# Fitting an antibody to a DUF1876 protein

Our target was a DUF1876 domain-containing protein from Streptomycetaceae, possibly a single domain of it. The site lay mostly on helices, where nonpolar and charged side chains sat close together.

The target sequence: MPPAQATTRPRWHNLCMEHDGQLELYTAVAGQLKEAHARVRALQVPEGVRMALTRKLLVITAVAKHDLADAARRLEGFTTDLDEGRMPAEER

The starting antibody Fv: VH: QVQLVQSGAEVKKPGSSVKVSCKASGYTFKYYSIHWVRQAPGQGLEWMGEINIFIGYADYNQRFKGRVTITADESTSTAYMELSSLRSEDTAVYYCARDKIPGGTPGDIWGQGTLVTVSS VL: DIVMTQTPLSLSVTPGQPASISCRSSQSVLSSRGNNILHWYLQKPGQSPQLLIYEASNRASGVPDRFSGSGSGTDFTLKISRVEAEDVGVYYCMQELLLPYTFGQGTKLEIK

The predicted pose of the binder on its target:
Amino acid sequence: MPPAQATTRPRWHNLCMEHDGQLELYTAVAGQLKEAHARVRALQVPEGVRMALTRKLLVITAVAKHDLADAARRLEGFTTDLDEGRMPAEER
Amino acid sequence: QVQLVQSGAEVKKPGSSVKVSCKASGYTFKYYSIHWVRQAPGQGLEWMGEINIFIGYADYNQRFKGRVTITADESTSTAYMELSSLRSEDTAVYYCARDKIPGGTPGDIWGQGTLVTVSS
Amino acid sequence: DIVMTQTPLSLSVTPGQPASISCRSSQSVLSSRGNNILHWYLQKPGQSPQLLIYEASNRASGVPDRFSGSGSGTDFTLKISRVEAEDVGVYYCMQELLLPYTFGQGTKLEIK
């Protein structure tokens, strides 16, 4: 949802300021994490690289518990790295 | 009204596996995660792992070296913890605990615990 | 792994007197948002653990106001202003910042 450009603020902005609004924001970030996991499962990479990528997503999930903005930034960086072919070292 | 109800006590032989269930009621299951925590007799609490229901992935304490598997079934609002290659040191009470996300309050609700006894 | 060290491991308190339990982490549990991701639990005899304090200083629902938490970074304290008989049990701190999540060893509180 783009930011409101009207004089009356939609309820969405108030939800972002409240605890229940954090649930909606978390759900959006968690949906993106779910999609990232699916993307990693579909990659044609060695299993050790897949494990490392999965570990990174699990760390981002843990960050999202306590800092949604940081999790979103980390996920954006993760997605960019994937798009540009930057892969982590294999996990063993 | 909000509760986690675990499966009953088990007696197991070394080398076998155990699967403990944790049925949730009174809340929207997919918006929380479930932790598994164990406690050996007379000992402290040990974190085993956590499953995020919405994302569908679990993370584990690596000290269990791949012996633990945590899963969930949204249709029955039930989480499971399976521990394989059981040893006598795995004798413990196994707890599930809810974690509200976001805002992280691990163990705002706990199951009643499941005693697993591993003996030859 | 972040090691959580509790002191004392055991204490005996006269009813009505204060009690104080320390929890020290081997590295900071302060999140990037500025929250201390440190929780306190009580396990009464024969019961499951119950959440007392989350994020260092917030009382969980239904927890009496005689319980308070303080501290930041690596050094945290749980205080009971006036101990009552129902407070008997083992107290644990837990960090939830870095995987794997870890508990302190526990502090057993008894009535003198």

HC and LC mark the antibody's heavy and light chains, each numbered sequentially. All structures and binding effects here were computed, not measured, and may be mistaken. Each candidate was made from, and compared with, the best design so far, the incumbent.

## HC D59T and LC S32K/R33F

With HC D59T and LC S32K/R33F, predicted affinity decreased sharply. HC D59 had rested against target L58, LC S32 had hydrogen-bonded to target D67 and D70, and LC R33 to the backbone of target H66. The candidate could not be placed reliably, so its new contacts were unknown.

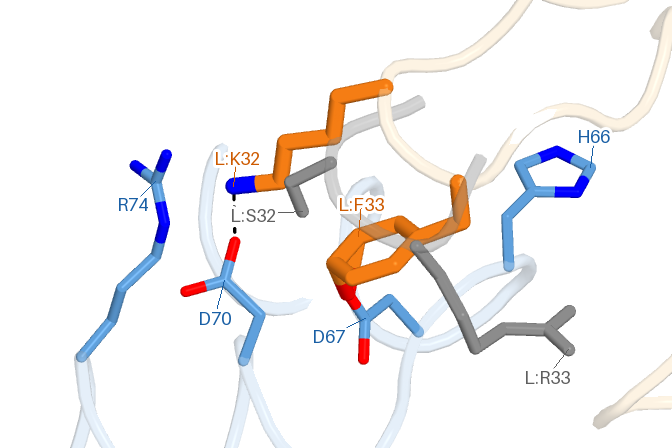
LC S32K/R33F near target H66, D67 and D70, with old side chains gray, new ones orange and target residues blue. Only one of the repeated predictions is pictured each time, with dashes for its possible hydrogen bonds; the text follows the consensus of the predictions, so the two can differ.

## HC F54L

HC F54L was predicted to improve binding and became the incumbent. In CDR-H2, the phenylalanine had lain against target T27 and A30, whereas leucine met Y26 and A30. A smaller, branched hydrophobic side chain may have fitted this helix surface better than a flat ring.

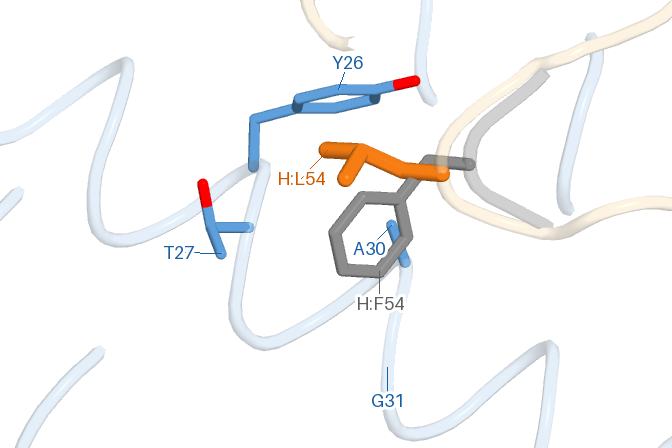
HC F54L beside target Y26, T27 and A30.

## LC I37W

LC I37W brought a predicted loss and was dropped. Both side chains touched target H66 from CDR-L1, but nearby LC S32 lost its hydrogen bond to target D67. Perhaps the bulky indole nudged the loop aside.

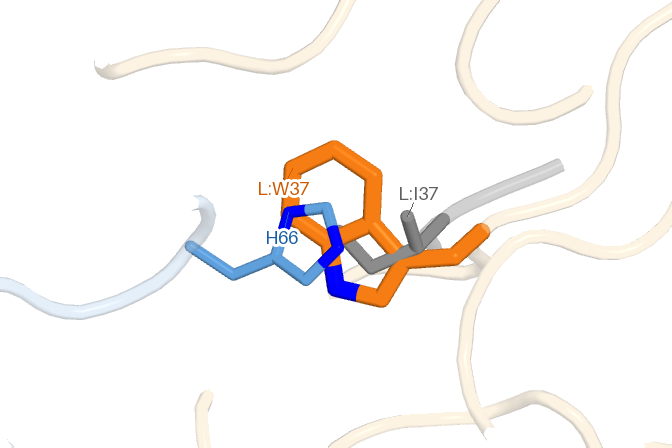
LC I37W next to target H66.

## HC S33A/E50R/Y57R

HC S33A/E50R/Y57R was predicted to impair binding severely, and the incumbent stayed. HC S33 had only grazed target K65, HC E50 had formed a salt bridge with it, and HC Y57 had covered target H37, T54 and L58. No dependable complex emerged. An arginine facing that lysine might have been repelled, though the mutations were not tested separately.

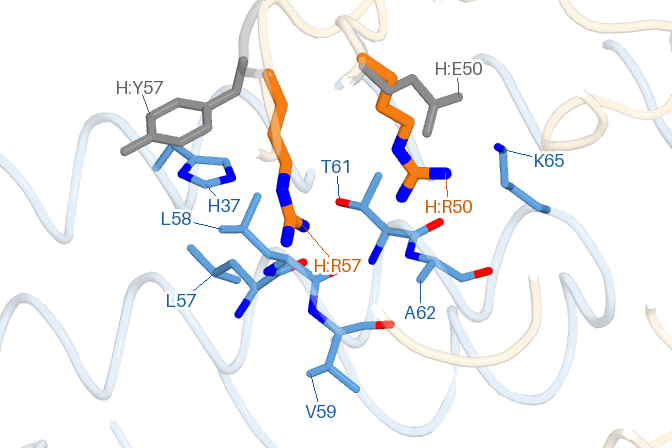
HC E50R/Y57R laid onto the earlier design's pose, near target H37, L58 and K65.

## HC Y31M and LC I37V/E96M

Predicted affinity decreased with HC Y31M and LC I37V/E96M, so none was kept. HC M31 still met target L23, and LC V37 still met target H66. But methionine at LC 96, in CDR-L3, gave up the glutamate's salt bridge to target K65 and its backbone hydrogen bond to H66. HC G103 also lost its backbone bond to K65. New packing of LC S31 and L97 against target H66 apparently did not compensate.

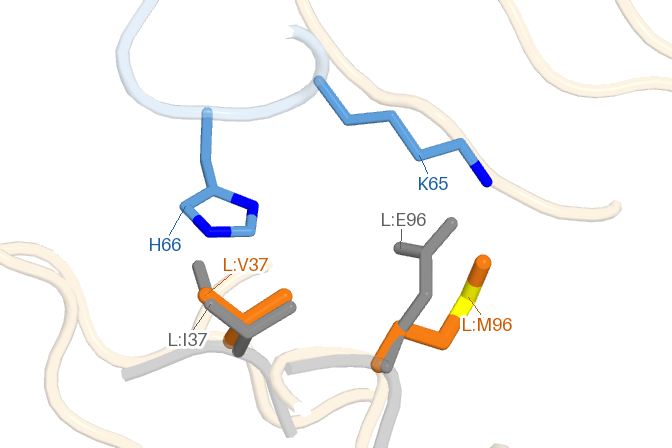
LC I37V/E96M with target K65 and H66.

## HC I55L/P102D

HC I55L/P102D gave a large predicted loss and was set aside. HC I55 had nestled among target A30, L33 and T61, while HC P102, in CDR-H3, had touched target Y26 and L68. The new arrangement was uncertain, but exchanging a rigid proline for a charge beside these largely nonpolar residues was plausibly costly.

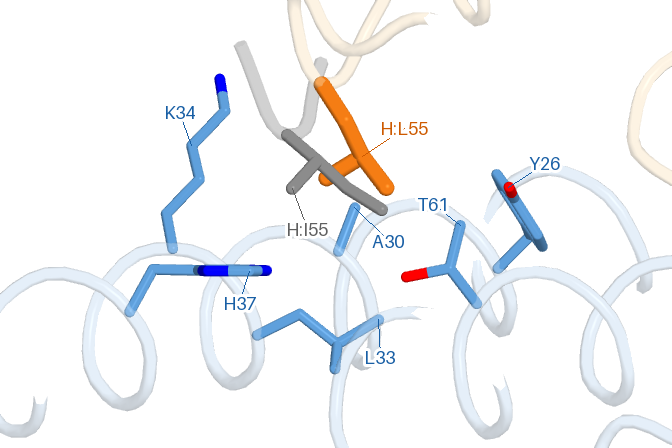
HC I55L among target A30, L33 and T61.

## HC Y31T/A58V

For HC Y31T/A58V, predicted affinity decreased steeply, leaving the incumbent in place. HC Y31, in CDR-H1, had leaned on target L23, and HC A58 had scarcely reached target L58. Threonine may have been too short, or valine too crowded; without a trustworthy pose, we could not tell.

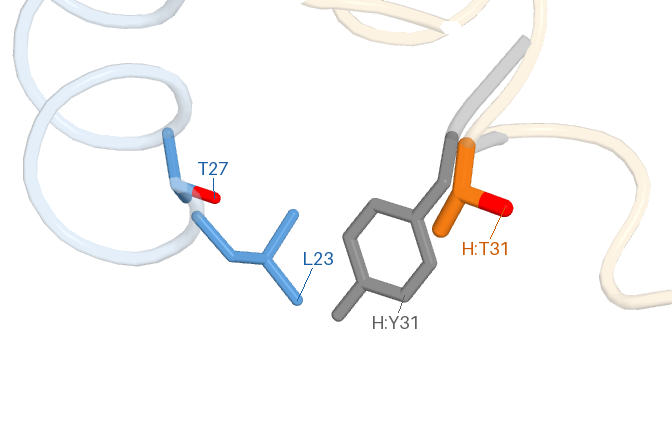
HC Y31T laid onto the earlier design's pose, beside target L23 and T27.

## HC I101N

HC I101N left predicted affinity about the same and was not adopted. The CDR-H3 isoleucine had contacted target Y26 and K65. Asparagine kept only Y26, and LC E96 also stopped packing against K65. This suggested that some of the packing around the lysine was dispensable.

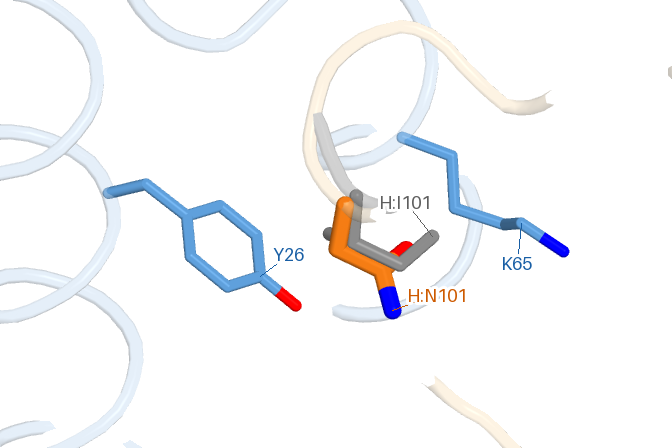
HC I101N alongside target Y26 and K65.

## LC S32H

LC S32H made little difference to predicted binding, so serine stayed. Its hydrogen bond to target D67 disappeared, and histidine merely brushed D67 and D70. That bond therefore seemed to matter little, and its loss alone probably did not explain the earlier LC I37W result.

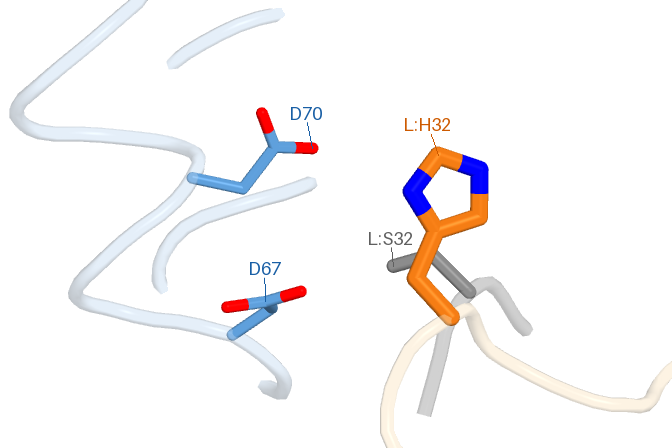
LC S32H near target D67 and D70.

## HC G103L and LC R33Y/E96D

Combining HC G103L with LC R33Y/E96D produced a large predicted loss, and the incumbent held. LC Y33 stayed against target D67 and added a hydrogen bond to Q22, while LC D96 preserved the salt bridge to target K65 and the backbone bond to H66. However, the bond between the backbones of HC 103 and target K65 vanished, as did packing of HC I101 on K65 and LC L99 on target A62. Glycine may have allowed a close approach that leucine could not.

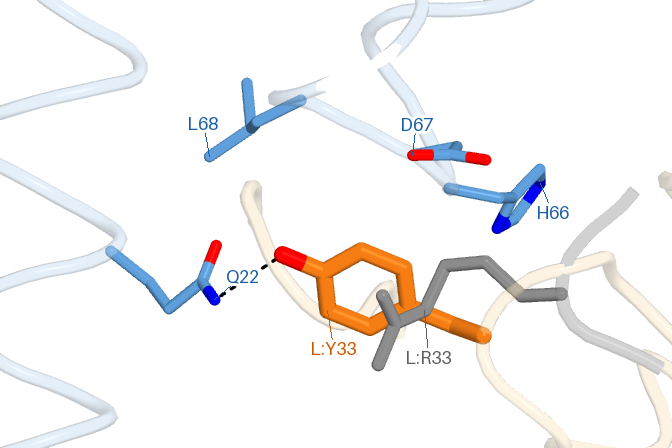
LC R33Y with target Q22, H66 and D67.

## HC N52Y/Y57L and LC S32D

HC N52Y/Y57L with LC S32D was predicted to impair binding and went no further. HC 52 traded its hydrogen bond to target Y26 for packing on T61 and K65, and HC L57 retained only target H37. LC D32 formed a salt bridge with target R74 but sat near the like charge of D70. HC I55, D59 and P102 lost packing too, so the cost may have been spread widely.

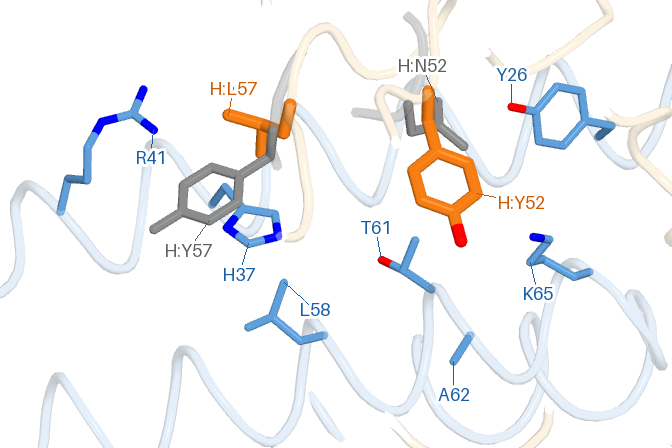
HC N52Y/Y57L near target Y26, H37, T61 and K65.

## HC E50N/N52Y/P102E

Predicted affinity decreased greatly for HC E50N/N52Y/P102E, which was discarded. The original residues had supplied a salt bridge to target K65, a hydrogen bond to Y26, and packing on Y26 and L68. No convincing pose remained, although HC N52Y and an acid at HC 102 had each appeared in earlier predicted losses.

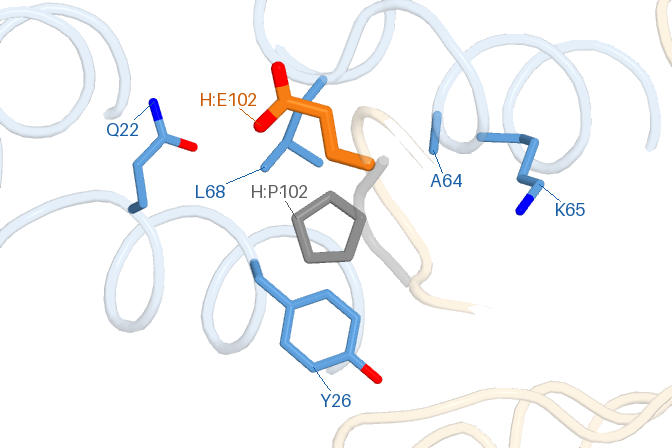
HC P102E among target Q22, Y26, K65 and L68.

## LC L30V/L99P

LC L30V/L99P gave a predicted gain, and both mutations were carried forward. LC 30 had no persistent target contact before or after, and proline at LC 99 touched target A62 just as leucine had. The contacts did not explain the gain; proline may have steadied CDR-L3.

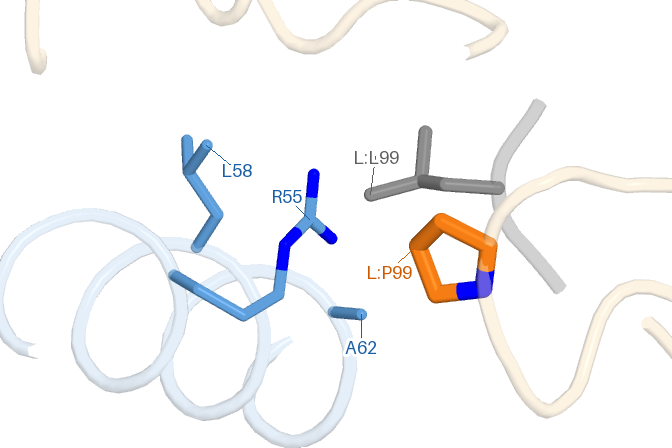
LC L99P near target R55, L58 and A62.

## HC E50Y/Y57Q and LC N58L

With HC E50Y/Y57Q and LC N58L, predicted affinity increased, making this candidate the incumbent. HC Y50 gave up the salt bridge to target K65 and only skimmed T61 and A62. HC Q57 stayed against target H37 but lacked the tyrosine's hydrogen bond to R41. LC 58, in CDR-L2, made no lasting contact either way. These contacts offered no clear reason for the gain, but the HC E50 salt bridge was evidently not essential.

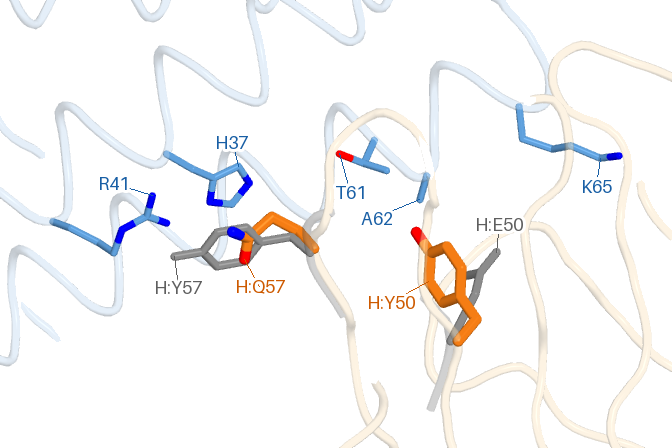
HC E50Y/Y57Q with target H37, R41, T61, A62 and K65.

## LC R33Y/E96Y

LC R33Y/E96Y was predicted to impair binding greatly and was not kept. The antibody shifted on the target: LC R33 had lain against target D67, whereas LC Y33 met target H37. LC 96 lost its backbone hydrogen bond to target H66, and HC I101 and P102 left target K65 and Q22, respectively. The light chain may have lost a foothold that oriented the whole Fv.

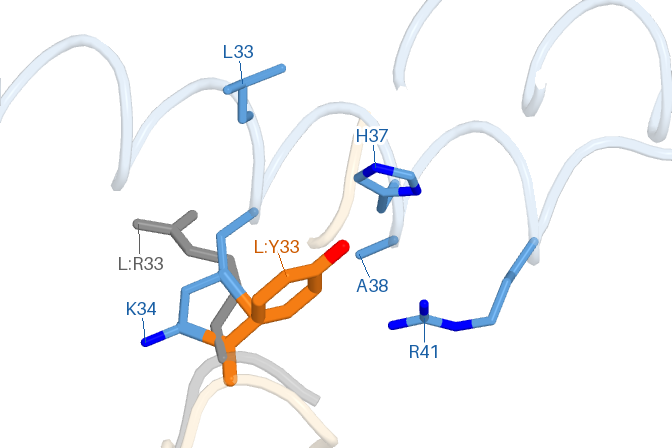
LC R33Y near target K34, H37 and R41, with the old binder laid onto the new pose.

## HC E50Y/F54L/Y57Q and LC L30V/N58L/L99P together

The best design overall carried these six mutations, with a confidently modelled interface and a large predicted gain over the start.

Its sequence: VH: QVQLVQSGAEVKKPGSSVKVSCKASGYTFKYYSIHWVRQAPGQGLEWMGYINILIGQADYNQRFKGRVTITADESTSTAYMELSSLRSEDTAVYYCARDKIPGGTPGDIWGQGTLVTVSS VL: DIVMTQTPLSLSVTPGQPASISCRSSQSVVSSRGNNILHWYLQKPGQSPQLLIYEASLRASGVPDRFSGSGSGTDFTLKISRVEAEDVGVYYCMQELLPPYTFGQGTKLEIK

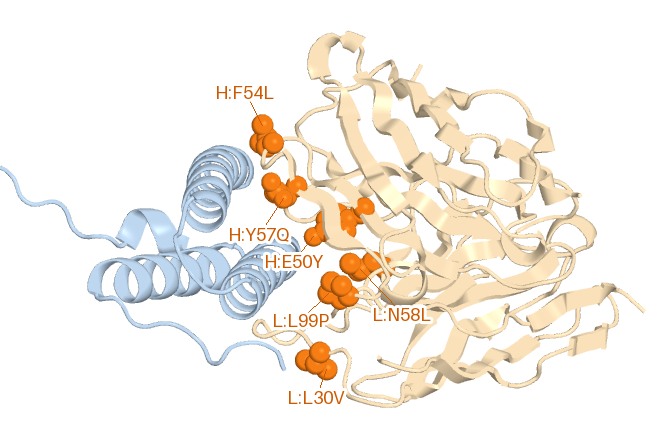
The whole final complex, with the target pale blue, the binder pale orange and side chains that differ from the start as orange spheres.

## What this target wanted

Along the helix bearing target L23, Y26, A30 and L33, the predictions favored close hydrophobic packing from HC Y31, L54, I55 and P102, with HC N52 hydrogen-bonding to Y26. Leucine at HC 54 was the only gain traced to a single mutation.

Around target K65, they favored an acid at HC 99 and backbone hydrogen bonds from HC K100 and G103. Next door, LC I37 and E96 held target H66, LC R33 met D67, and LC P99 met A62. Elsewhere, HC Q57 lay on target H37 and HC D59 paired with R55. There was some freedom: HC 50 did not need an acid, HC 101 tolerated asparagine, and LC 32 tolerated histidine.

The predictions disfavored tryptophan at LC 37. More tentatively, since these mutations came in groups, they argued against arginine at HC 50, tyrosine at HC 52, acids at HC 102, bulk at HC 103, aromatic rings at LC 33, and replacing the glutamate at LC 96.